# Editing a minibinder against a bacterial MaoC-like protein

The target is a bacterial MaoC-like domain-containing protein: MRDLSRDPVPQPGDVIHQPGHPLDGFVVVSVYTRAQAIADGVIVDATGGDLAAISAQHFPGVHVAMTAAVAALIQKAVDHPDHGNDWKGVWHDVLWMSRVAPVKSFPGGRLFKVIITGTGRRRLHTLKLQIHPGDKGEPCATVMLPEED

The starting design is a 68-residue minibinder: RLFLPPRASGIPQVVLEAKLPPEAIVRAMADYARLEGYSDAEIERVRRRTREQPGLERGRVNLADVLR

Predicted structure:
Amino acid sequence: MRDLSRDPVPQPGDVIHQPGHPLDGFVVVSVYTRAQAIADGVIVDATGGDLAAISAQHFPGVHVAMTAAVAALIQKAVDHPDHGNDWKGVWHDVLWMSRVAPVKSFPGGRLFKVIITGTGRRRLHTLKLQIHPGDKGEPCATVMLPEED
Amino acid sequence: RLFLPPRASGIPQVVLEAKLPPEAIVRAMADYARLEGYSDAEIERVRRRTREQPGLERGRVNLADVLR
């Protein structure tokens, strides 16, 4: 039996067995994991690869990712011929602004603004950072558009 | 305390099932939210979202959806 707050992601068929808990006796029917979301391309891992050092600088010991929409926004900036953007520079700016300049905070997250040139008429973007547990309960940070959940 | 954000953020989503009437499931979700420190206003939102769950008549609830 697993405690939802401390255990790895449950498996379909698992029964929550925690006497006195409001969810005691509930059965897990289906699970969609962060690992699967990365494999599906719903989010892009930034903990590894070329962005790892920047992610670790801002969020040491945290698994960091961005949604596909945020990745597309950054790629658009990087692809623009006139602004000299590269992935590392833009990702640094995004993470820096997420830490130092929130415009609205709420439990587990915040909205922030960041200037990303080469992204069309609007260069000032509002993004959302969420800090949350991952598939094994590990700390995660995910950057997304404000309307994404 | 542990909150599972929605699928778009790439965070685990868990669908639960109980052999309970819908109002008992709504009550369980509200009680869980209270245990997790939600405010009275947030708990009313949890009740509403639980009642709106498409699988509620089959005893199913997406935990991340209702607690968002």

The site centers on a target strand and its neighboring loops. Binder residues Q13 to E17 form a strand that pairs with target V27 to Y32 through backbone hydrogen bonds. The preceding binder loop reaches target H132, M144 and D149, while the binder's first helix lies against target H21, P22, L23 and F26.

All structures and binding effects here come from computation, not laboratory measurement. Each trial is compared with the parent sequence, the best design so far, and only predicted improvements are carried forward.

## Trial 1

Does I11->V make this a better binder? Yes, it is predicted to. This binder loop position rests against target H132 with either side chain. Valine is one carbon smaller and may fit more comfortably, though the unchanged contact does not explain the gain. V11 enters the parent sequence.

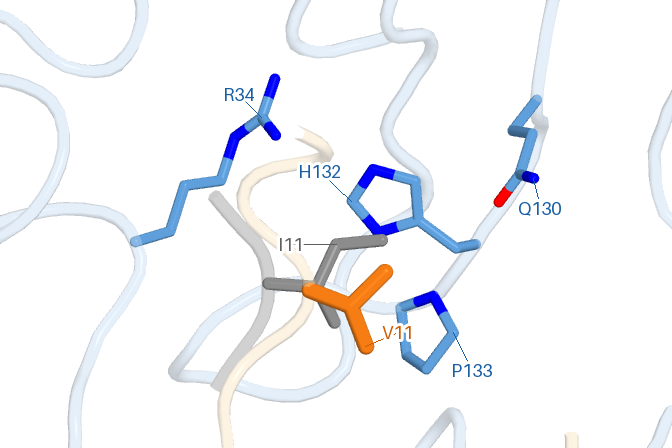
I11->V near target R34, Q130, H132 and P133, with the old side chain gray, the new one orange and target residues blue. In every panel, a dashed line is a polar contact in that particular model; the text follows the consensus of the predictions, so the two can differ.

## Trial 2

If P6->Y + R7->K + V11->E + L16->W were adopted, would they be worth keeping? Yes, predicted binding improves. On the binder strand, W16 keeps leucine's contacts with target I16, F26 and V28 and adds V27, plausibly because its broad ring covers more of this hydrophobic patch.

In the binder loop, Y6 still meets target Y32 and V42, E11 still meets H132, and K7 retains the salt bridge to D149 while also packing against it. Target F26 trades binder L20, A28 and M29 for L63. No single edit can claim the gain, and all four enter the parent sequence.

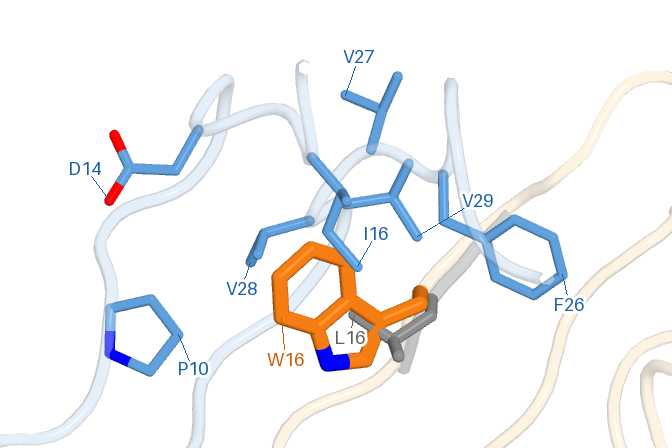
L16->W among target I16, F26, V27 and V28.

## Trial 3

Might L20->H weaken the binder? No, predicted binding is about equivalent. Both leucine and histidine only graze target F26 from this binder loop, which may explain why a more polar side chain is tolerated. The parent sequence keeps L20.

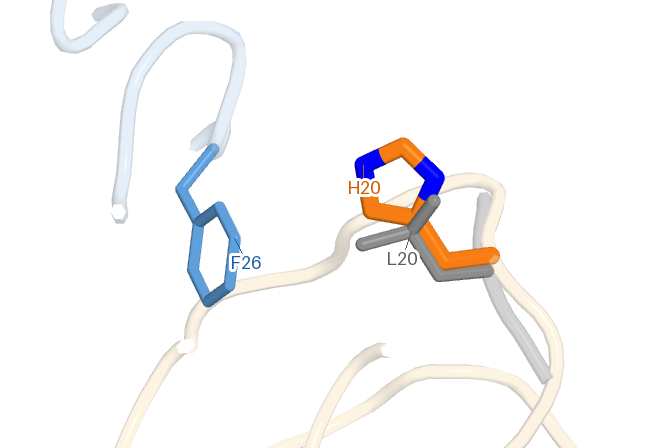
L20->H beside target F26.

## Trial 4

Do L2->M + E11->L + V15->N + E17->A make a better binder? No, a far worse one is predicted. The strand's backbone pairing survives, but N15 trades packing on target V29 and S30 for a hydrogen bond to S30. Binder A17 and R60 also lose contact with V29. Binder L11 still meets target H132, and M2 has no steady partner. Uncovering the hydrophobic V29 may be costly, although no edit is isolated.

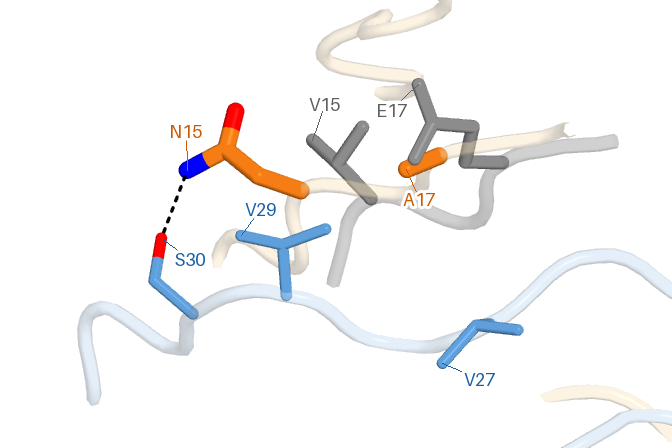
V15->N + E17->A opposite target V27, V29 and S30.

## Trial 5

Would P12->E + L63->I + A64->S + R68->P be worth adopting? No, predicted binding declines sharply. In the binder loop, P12 nestles against target V9, G134 and D135, whereas glutamate keeps only V9. In the third helix, I63 loses target F26 and merely brushes L23. Binder positions 64 and 68 have no steady contact before or after. Replacing a rigid proline with a negative charge near target D135 is one plausible cause.

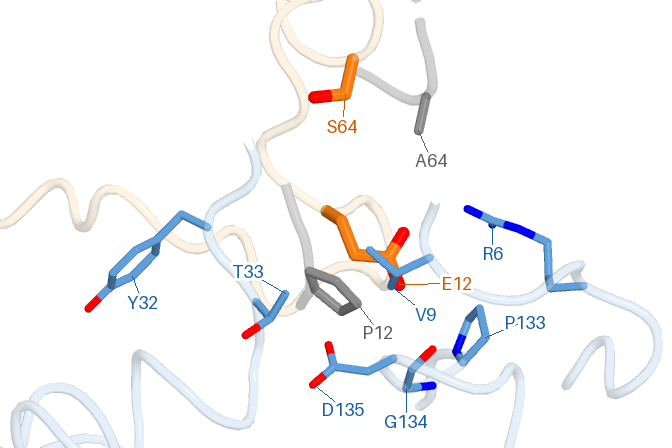
P12->E + A64->S, with target V9, P133, G134 and D135.

## Trial 6

Would E52->A make the binder weaker? No, it is predicted to be much the same. Neither side chain makes steady contact with the target from the binder's second helix, so there is apparently little to lose. The parent sequence stands.

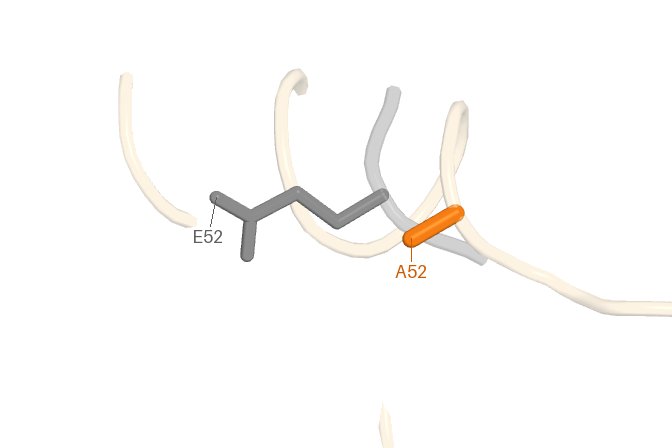
E52->A, with no target residue close enough to draw.

## Trial 7

Do L4->E + G10->L + E17->D + D31->L improve the binder? No, predicted binding is far worse. Where the binder's loop glycine only skims the target, L10 packs on Q130, H132 and D149. However, binder E11 loses H132, and S9 exchanges its hydrogen bond to target T142 for one to H132.

The shorter D17 no longer packs on target V29. Binder L31 keeps target P22, and position 4 stays unengaged. The rearranged loop, the shortened strand side chain or both could be responsible.

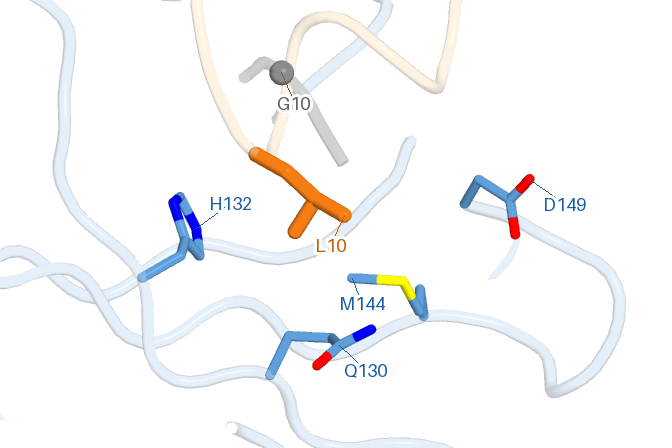
G10->L near target Q130, H132, M144 and D149, with the old binder laid onto the new pose.

## Trial 8

Are R1->I + L2->Y + V15->I + D31->L worth keeping? Not especially; predicted binding barely changes. Binder I15 preserves valine's backbone bonds and packing with target V29 and S30, as suits another branched, strand-favoring residue. Binder L31 still rests on target P22. At the binder's tip, I1 gives up target Y32 and Y2 makes no steady contact. The parent sequence is unchanged.

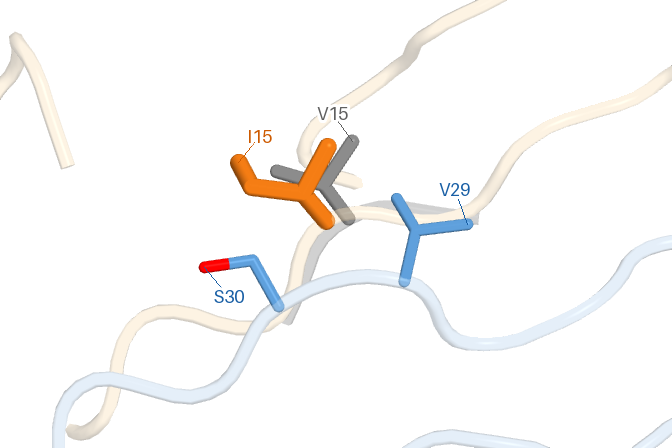
V15->I opposite target V29 and S30.

## Trial 9

Does S9->L weaken the binder? Yes, weaker binding is predicted. Binder S9 makes hydrogen bonds involving the backbone with target R34 and T142, and packs on M144. Leucine loses all of these and leans on target D149, while binder A8 loses target E148. A small polar residue seems to seat this loop better than a bulky hydrophobic one.

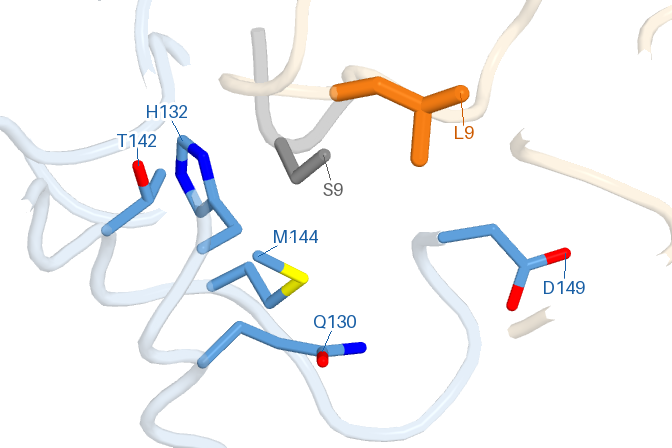
S9->L near target H132, T142, M144 and D149.

## Trial 10

Does E17->V make a better binder? No, it is predicted to be far worse. At the end of the binder strand, E17 pairs with the backbone of target V27 and lies against V29. With valine, the complex cannot be modelled confidently, so the new contacts are unknown. Valine's usual liking for strands appears insufficient here.

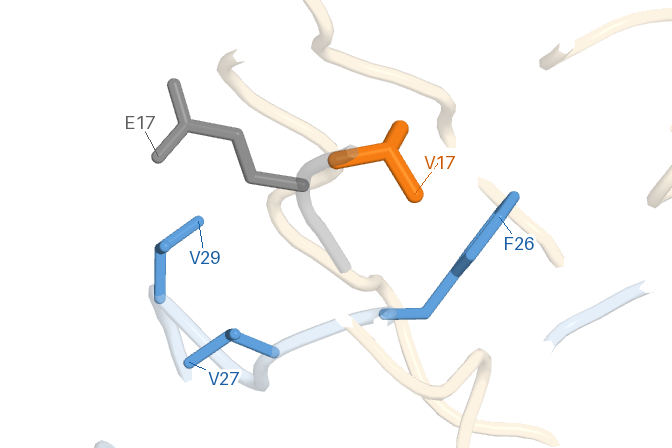
E17->V near target F26, V27 and V29, with the variant laid onto the earlier design's pose.

## Trial 11

If Y6->K were adopted, would it be worth keeping? Not especially; computed binding hardly moves. Lysine in this binder loop keeps the contact with target Y32, loses V42 and forms a salt bridge to D40. The charge pair may offset the lost packing. The parent sequence retains Y6.

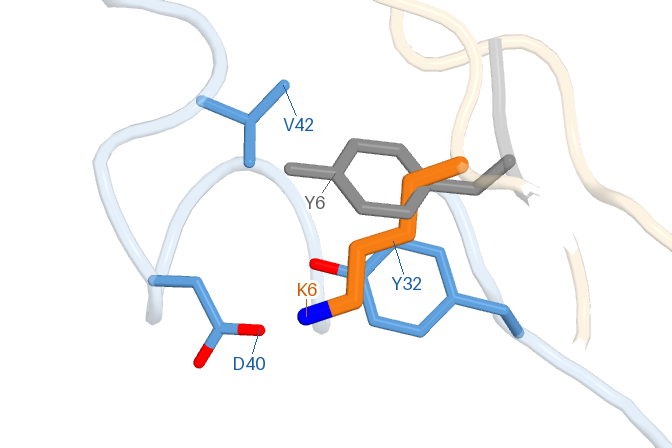
Y6->K near target Y32, D40 and V42.

## Trial 12

Might R60->Q leave the binder weaker? No, just equivalent in the prediction. Glutamine packs on target V29 from this binder loop as arginine does, suggesting that the contact does not need a positive charge. R60 stays.

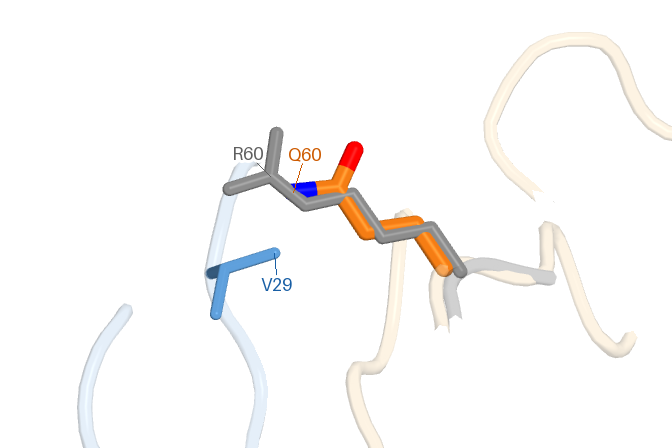
R60->Q beside target V29.

## Trial 13

Does D31->H make this a better binder? No, predicted binding is about the same. Histidine in the binder's first helix rests on target P22, as aspartate and leucine do, so the position seems permissive. New contacts elsewhere, including binder E36 with target M1, bring no clear benefit. D31 stays.

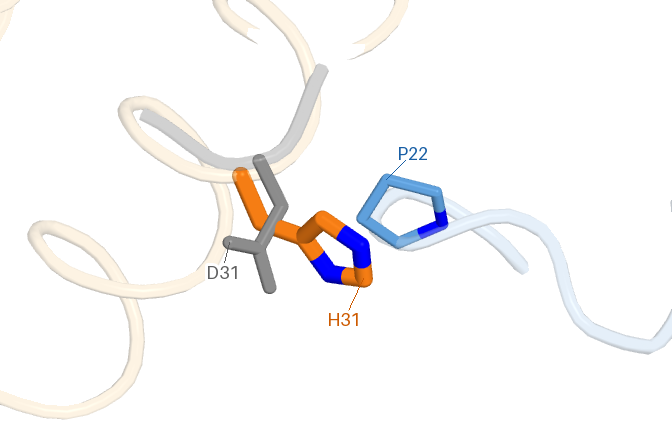
D31->H beside target P22.

## Trial 14

Would R1->Q + L4->I + E11->I + Q13->S be worth adopting? No, predicted binding falls steeply. Binder Q1 loses target Y32, I4 only grazes target S5, and I11 packs on target A37 instead of H132. Binder S13 keeps the strand's backbone bond to target Y32. Since isoleucine at 11 does reach H132 in the starting design, its move may reflect the combined edits, and the cause remains uncertain.

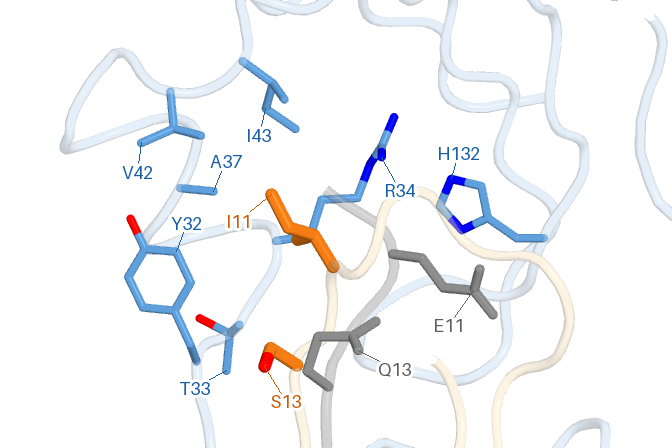
E11->I + Q13->S near target Y32, R34, A37 and H132.

## Trial 15

Do K7->I + S9->L + G10->L + A28->L weaken the binder? Yes, greatly, according to the prediction, and the binder shifts on the target. Binder I7 gives up the salt bridge to target D149 and meets P10. Neither L9 nor L10 holds a steady contact, while L28 in the first helix settles on target P22. S9->L is unfavorable alone, and stripping the loop of further charge and flexibility may compound that.

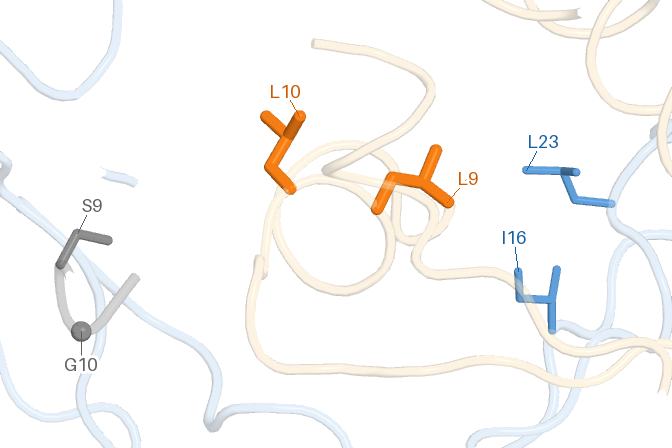
S9->L + G10->L with target I16 and L23, the old binder laid onto the new pose.

## Trial 16

Does E17->M improve the binder? No, predicted binding is far worse. Glutamate's contacts with target V27 and V29 give way to a complex with no reliable placement. Methionine is long, so reach alone seems insufficient, yet aspartate keeps the charge and also appears in a much poorer design. Length and charge may both matter, though the contacts reveal no role for the charge.

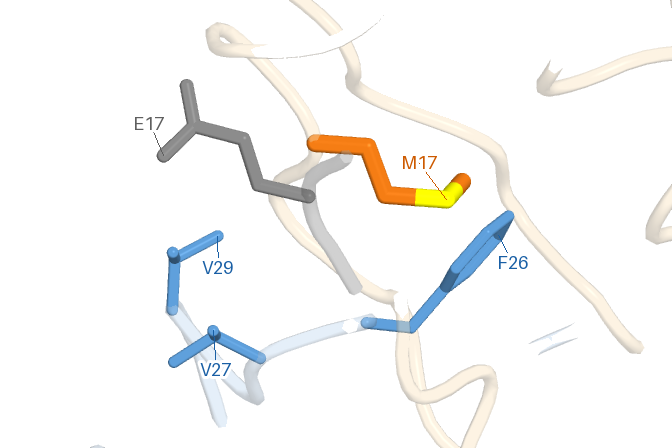
E17->M near target F26, V27 and V29, with the variant laid onto the earlier design's pose.

## Trial 17

If W16->I were adopted, would it be worth keeping? No, predicted binding declines. Isoleucine on the binder strand keeps target F26 and V28 and gains L23, but loses target I16 and V27. Binder L20 and I25 move onto F26 as L63 leaves it. The smaller side chain probably covers this hydrophobic patch less fully than tryptophan.

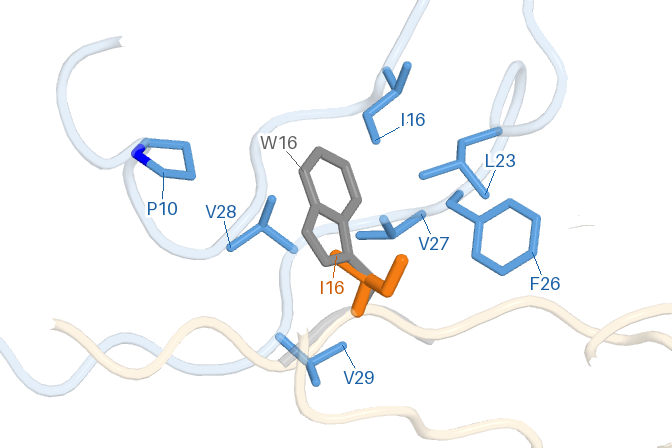
W16->I among target I16, L23, F26, V27 and V28.

## What this target wants

The best design comes from trial 2 and is predicted to bind far better than the start: RLFLPYKASGEPQVVWEAKLPPEAIVRAMADYARLEGYSDAEIERVRRRTREQPGLERGRVNLADVLR

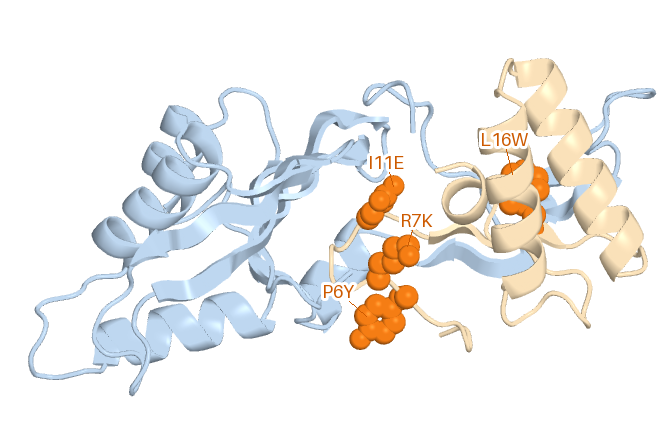
The final complex, with the target pale blue, the binder pale orange and side chains that differ from the start as orange spheres.

The predictions favor a binder strand paired with target V27 to Y32. It carries a branched hydrophobic residue at 15, a large aromatic at 16 over target I16, F26, V27 and V28, and glutamate at 17 beside target V29.

In the preceding binder loop, they favor a small polar residue at 9 and contact with target H132 from position 11. Evidence from combined edits also suggests keeping a positive charge at 7 for target D149, glycine at 10 and proline at 12. Binder Y32 and L63 add packing around target P22 and F26, though neither is tested alone.

Binder positions 6, 20, 31, 52 and 60 tolerate the edits tried. The predictions argue against replacing E17, shrinking W16 to isoleucine, or crowding the loop at 9 and 10 with bulky hydrophobic side chains.